# Designing a nanobody against a clostridial Sel1 repeat protein

The target is a Sel1 repeat family protein from Clostridia, possibly just one domain of it. The site spans a helical surface and an adjoining loop.

Target sequence: MRKPKKLRALIKRAKTGNLYAMYQLGICYQLGRRLPQDMNEATARIVRSAEGGYAPAIQWMEDYFFDDNADVQSIS

Starting binder, a 116-residue nanobody: QLQLVESGGGLVQAGGSLRLSCTASGSTYGEGWFRQGPGKEREFVAYISVDGGSTYYADSVKGRFTISRDNAKNTLYLQMNSLKSEDTAVYYCAAKDASDSNKTVWGKGTRVTVSS

The helices display target residues Met39, Val47, Met61 and the aromatic run Tyr64, Phe65 and Phe66, while the loop includes Asp67 to Asn69. Numbering is sequential along each chain and follows no antibody convention.

Every structure and binding verdict here comes from computation rather than experiment. Each candidate introduces mutations into the template, meaning the best binder design so far, and is compared with it.

## The aromatic run and the Val47 patch

In the starting binder, Gly32 grazes target Phe65 and Asn102 grazes target Asp68. If I introduce Gly32→Arg/Asn102→Pro, does predicted binding go down?

Result: Yes, it drops sharply. No reliable bound arrangement emerges. Arginine may crowd the interface, or proline may distort its loop.

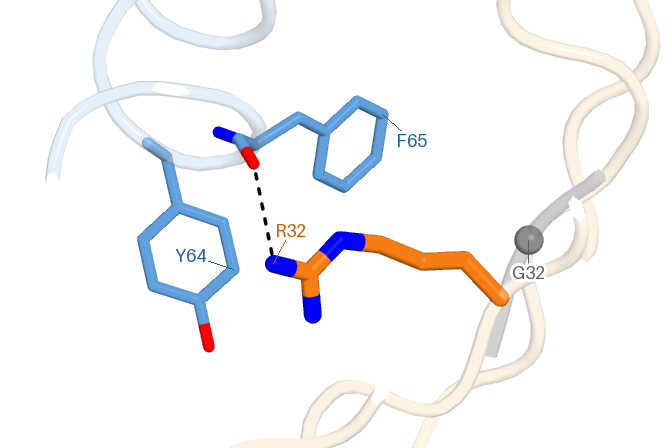
Gly32→Arg beside target Tyr64 and Phe65, with the old side chain gray, the new one orange and target residues blue. Throughout, dashed lines are the polar contacts of just the one model drawn; the text counts only contacts that most of the models share.

Gly32 skims target Phe65, while binder Tyr56 rests against target Ala50, Glu51, Ile58 and Met61. What does Gly32→Ala/Tyr56→Phe do to predicted affinity?

Result: Leaves it about unchanged, so the template stays. Ala32 settles against target Phe65, but Phe56 loses target Met61. Binder Phe34 also loses target Phe66, and binder Trp106 loses target Phe65. The gain and losses may cancel.

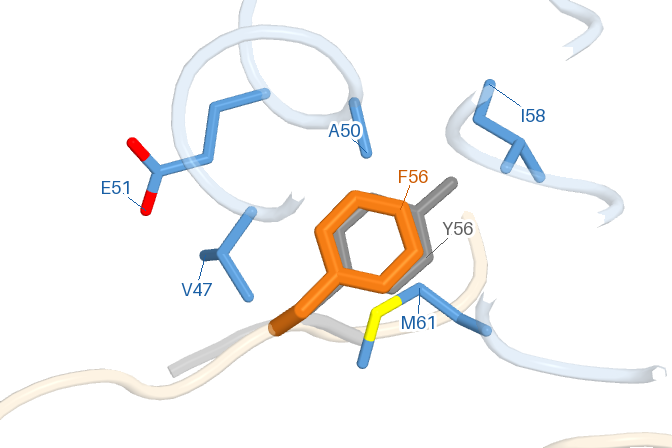
Tyr56→Phe among target Val47, Ala50, Glu51, Ile58 and Met61.

Binder Lys96 lies along target Tyr64 and Phe65 and hydrogen-bonds to the Tyr64 backbone. Is Lys96→Phe predicted to bind worse than the template?

Result: Yes, far worse. The binder has no dependable placement. A phenyl ring cannot donate lysine's hydrogen bond, and it probably fits poorly where a slender, flexible chain lies.

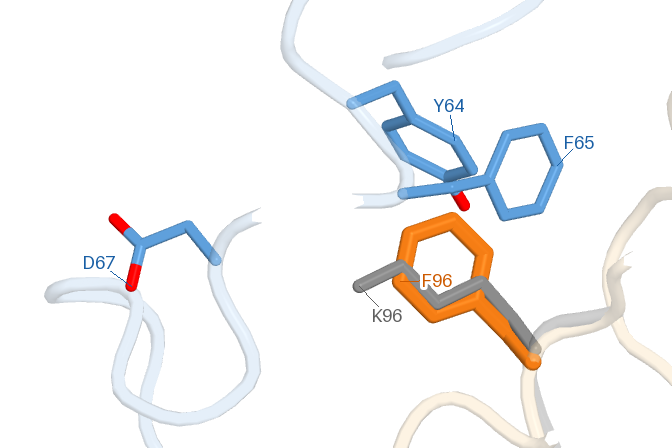
Lys96→Phe, overlaid on the template's pose, with target Tyr64, Phe65 and Asp67.

Gly32→Ile/Tyr56→His changes both the glycine near target Phe65 and the ring covering target Ala50, Glu51, Ile58 and Met61. Is this a predicted gain, a loss or neutral?

Result: A large loss. The complex is too uncertain to assign contacts. Branched isoleucine may be too bulky, and histidine may be too small and polar for a mostly nonpolar patch.

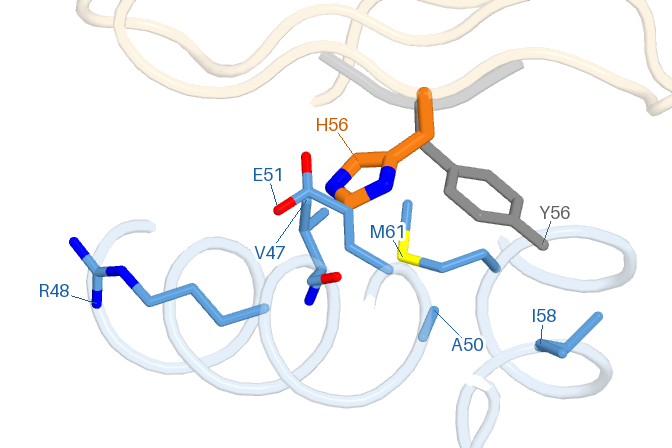
Tyr56→His, overlaid on the template's pose, with target Val47, Arg48, Ala50, Glu51, Ile58 and Met61.

Lys96 bonds to the backbone of target Tyr64, and Asn102 brushes target Asp68. Is Lys96→Trp/Asn102→Ala favourable or unfavourable for modelled binding?

Result: Strongly unfavourable. No convincing complex forms. Like phenylalanine, tryptophan puts a rigid ring in place of lysine, a likely cause, although the alanine may contribute.

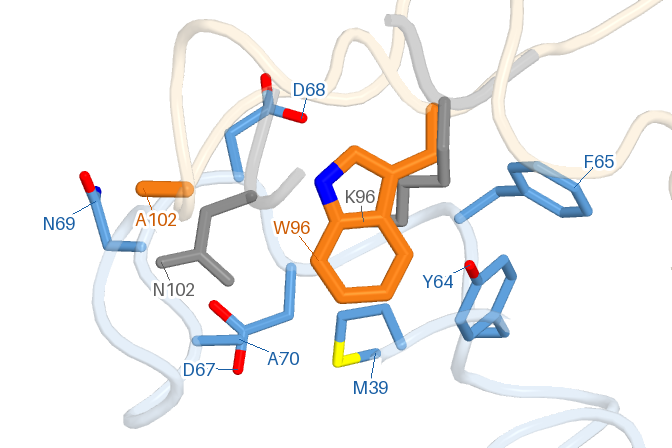
Lys96→Trp/Asn102→Ala, overlaid on the template's pose, with target Met39, Tyr64, Phe65 and Asp67 to Ala70.

Gly32 only just reaches target Phe65. Would Gly32→Leu alone be expected to raise or lower binding?

Result: Lower it, most likely by a lot. The binder cannot be placed reliably. This single mutation suggests that position 32 has little room, which fits the tolerated alanine and the losses involving arginine and isoleucine.

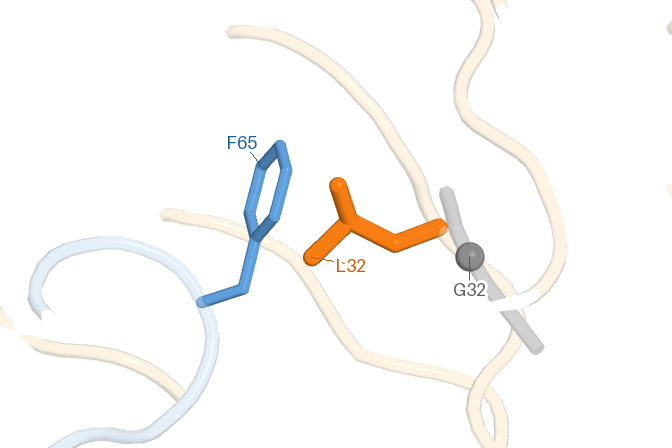
Gly32→Leu next to target Phe65.

Tyr56 covers the patch around target Ile58 and Met61, and binder Ala95 has marginal contact with target Phe65. If I introduce Tyr56→Asp/Ala95→Leu, does computed binding go down?

Result: Yes, steeply. The bound geometry is unresolved. Aspartate would bring a negative charge near target Glu51 and uncover nonpolar surface, while leucine could disturb the binder's own packing.

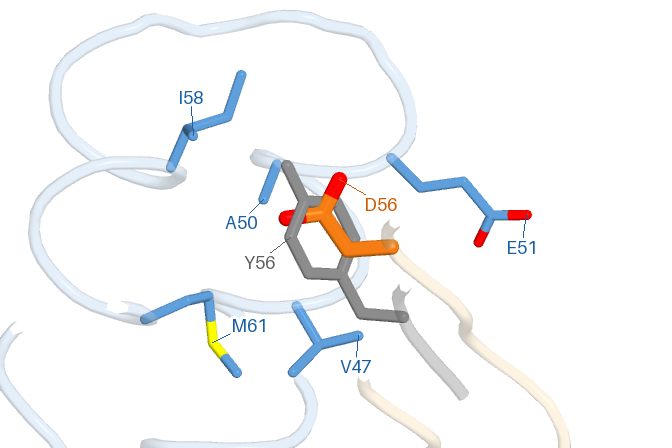
Tyr56→Asp facing target Val47, Ala50, Glu51, Ile58 and Met61.

## The rim of the site

Binder Thr55 sits at the fringe of target Val47 and Glu51. What does Thr55→Val do to predicted affinity?

Result: Leaves it essentially unchanged, and the mutation is not kept. Valine has a similar shape and makes the same faint contacts, so the threonine hydroxyl probably matters little.

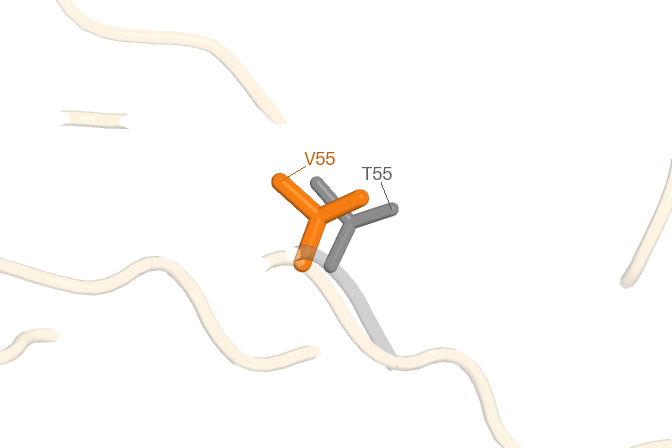
Thr55→Val, with no target residue close enough to draw.

Binder Glu31 makes glancing contact with target Phe65. Is Glu31→Met predicted to bind worse than the template?

Result: No, it is better, and becomes the template. Met31 still only grazes target Phe65, and binder Arg42 loses its contact with target Phe66. The contacts do not explain the improvement.

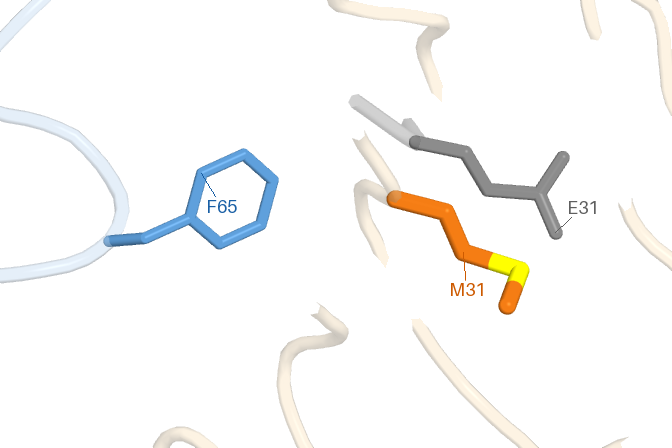
Glu31→Met near target Phe65.

In this template, binder Ser54 lightly touches target Ala44. Is Ser54→Arg a gain, a loss or neutral for predicted binding?

Result: A large loss. No trustworthy placement emerges, so there are no contacts to show why arginine fares poorly in this sequence.

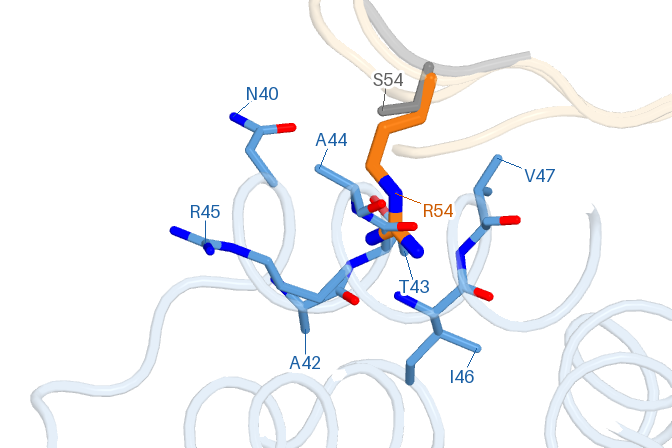
Ser54→Arg, overlaid on the template's pose, with target Asn40 and Ala42 to Val47.

Binder Tyr29, which meets target Met39 and Asn40 in the starting design, now has no stable partner, and binder Asp51 grazes target Asn40. Is Tyr29→Leu/Asp51→Tyr favourable or unfavourable for modelled binding?

Result: Strongly unfavourable. Neither new residue adds a contact, the binder shifts, and its Tyr56 loses a contact with target Val47 that the template has. Either change in size might reshape a binding loop.

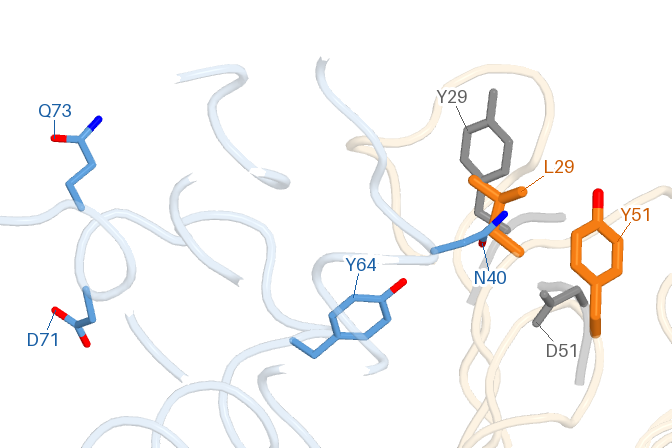
Tyr29→Leu/Asp51→Tyr with target Asn40, Tyr64, Asp71 and Gln73.

Next to the unengaged Tyr29, binder Gly30 skims target Tyr64 and Phe65. Would Tyr29→Phe/Gly30→Asp be expected to raise or lower binding?

Result: Raise it, most likely, and both mutations join Met31 in the template. Asp30 leans against target Tyr64 and hydrogen-bonds to it, while Phe29 finds no lasting contact. A carboxylate is a good partner for a tyrosine hydroxyl, which could explain the gain, but neither mutation is tested alone.

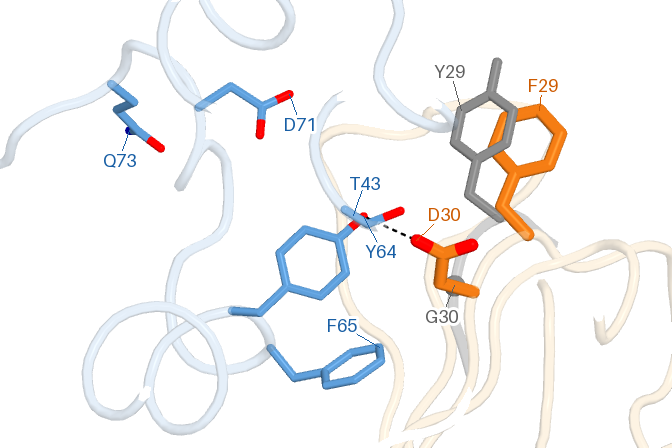
Tyr29→Phe/Gly30→Asp with target Thr43, Tyr64, Phe65, Asp71 and Gln73.

## The centre, around Met61 and Phe65

Binder Tyr47 hydrogen-bonds to target Thr43 and nestles among target Val47, Met61, Tyr64 and Phe65, while binder Lys96 holds the Tyr64 backbone. If I introduce Tyr47→Asp/Lys96→Ala, does predicted binding go down?

Result: Yes, it falls a long way. The complex has no well-defined arrangement. Removing two side chains that each supply packing and a hydrogen bond probably hollows out the interface, though their shares cannot be separated.

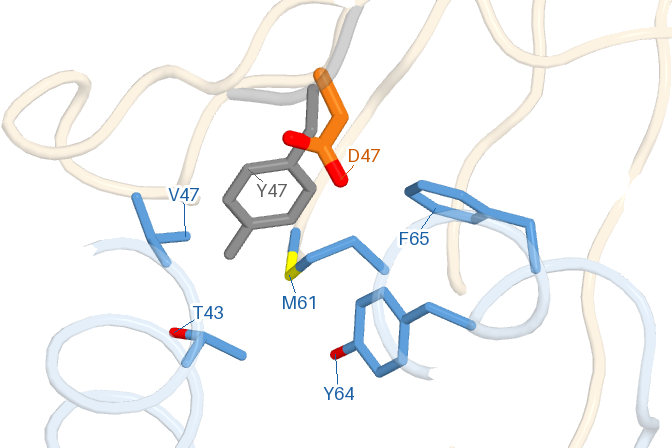
Tyr47→Asp, overlaid on the template's pose, with target Thr43, Val47, Met61, Tyr64 and Phe65.

Tyr56 now lies across target Val47, Ala50, Glu51 and Met61. What does Tyr56→Arg do to computed affinity?

Result: Lowers it greatly. Although arginine could in principle pair with target Glu51, no credible complex appears. The patch seems to prefer a broad, largely nonpolar ring, since only the phenylalanine candidate keeps pace with tyrosine.

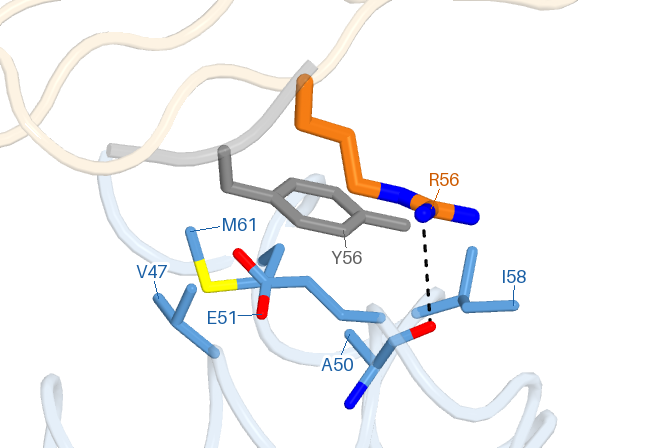
Tyr56→Arg facing target Val47, Ala50, Glu51, Ile58 and Met61.

Binder Met31 grazes target Phe65, and binder Thr104 presses against that residue and hydrogen-bonds to its backbone. Is Met31→Ile/Thr104→Val predicted to bind worse than the template?

Result: Yes, far worse. The binder shifts, and Val104 keeps the packing but loses the hydrogen bond, while Ile31 remains peripheral. The missing hydroxyl is a plausible cause, though branching at position 31 may also matter.

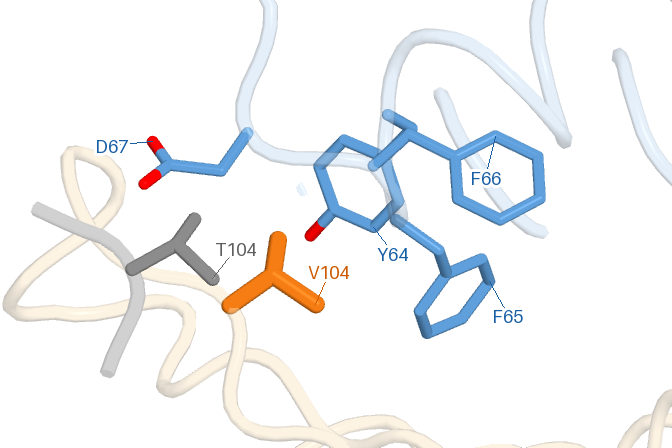
Thr104→Val beside target Tyr64, Phe65, Phe66 and Asp67.

## The flanks, near Asp68 and Met39

Met31 sits at the edge of target Phe65, and Asn102 brushes target Asp68, Asn69 and Asp71. Is Met31→Glu/Asn102→Gly a predicted gain, a loss or neutral?

Result: Neutral, so the template stays. Glu31 skims target Phe65, and Gly102 just reaches target Gln73. Glycine may offset the return to glutamate, or methionine may matter less in this template.

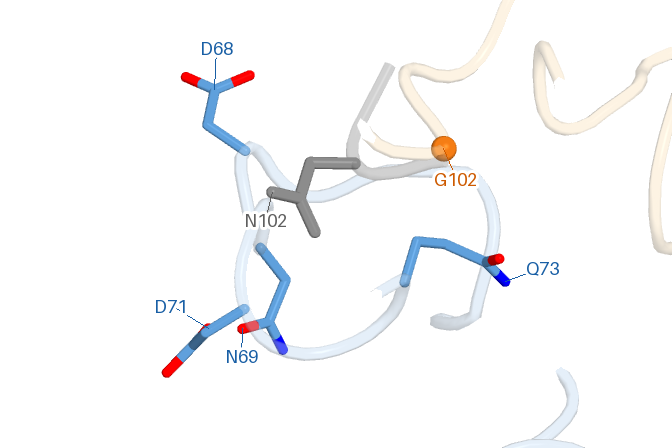
Asn102→Gly near target Asp68, Asn69, Asp71 and Gln73.

Ser54 has only a light contact with target Ala44, and binder Ser101 has no consistent partner. Would Ser54→Arg/Ser101→Leu be expected to raise or lower binding?

Result: Raise it, most likely, and both mutations are kept. Arg54 hydrogen-bonds to target Thr43 and the backbone of target Asn40, and stretches along target Thr43, Ala44 and Val47. Leu101 meets target Met39, and binder Phe29 now rests against target Met39 and Asn40.

Arginine alone is a large predicted loss on the earlier template, so its value appears to depend on context. Leu101, the intervening Phe29 and Asp30, or all three may seat the binder so that arginine can reach its partners.

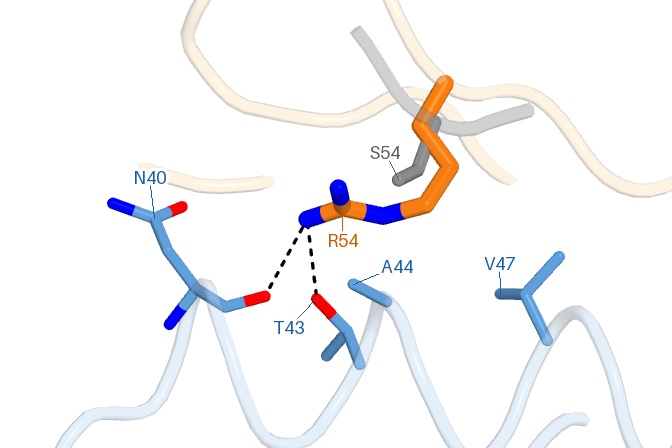
Ser54→Arg with target Asn40, Thr43, Ala44 and Val47.

## The whole interface

The best design carries Tyr29→Phe/Gly30→Asp/Glu31→Met/Ser54→Arg/Ser101→Leu. Its predicted binding is far better than that of the start, and its interface is modelled with confidence.

Final sequence: QLQLVESGGGLVQAGGSLRLSCTASGSTFDMGWFRQGPGKEREFVAYISVDGGRTYYADSVKGRFTISRDNAKNTLYLQMNSLKSEDTAVYYCAAKDASDLNKTVWGKGTRVTVSS

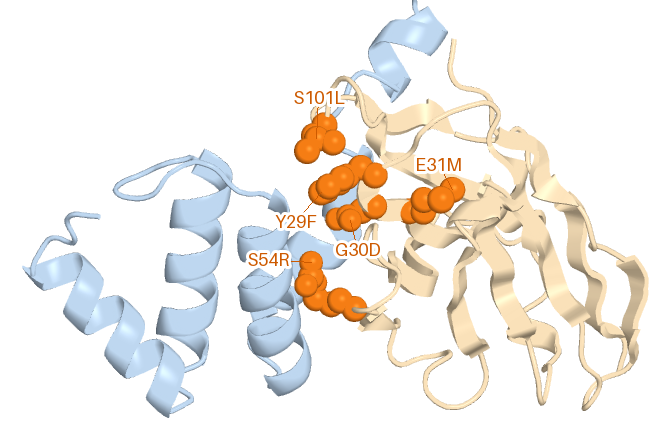
The final complex, with the target pale blue, the binder pale orange and side chains that differ from the start as orange spheres.

What does this target want from a binder? The predictions favour an aromatic-rich surface around target Phe65 and Phe66, where binder Phe34 and Trp106 meet both rings and Ala94 adjoins the first. Binder Tyr47, Lys96 and Thr104 combine packing with hydrogen bonds, the latter two to the target backbone, though only Lys96 is tested alone. Binder position 56 suits tyrosine or phenylalanine, and position 32 glycine or alanine.

Around that centre, the predictions favour binder Asp30 against target Tyr64, and binder Phe29, Arg54 and Leu101 together along the target helix from Met39 to Val47. Binder Met31 is favoured in one setting, for unclear reasons.

They weigh against bulk at binder position 32, rings at 96, charged residues at 56 and combinations that strip out the central hydrogen bonds. They also caution against using Arg54 without the mutations that accompany it in the final design.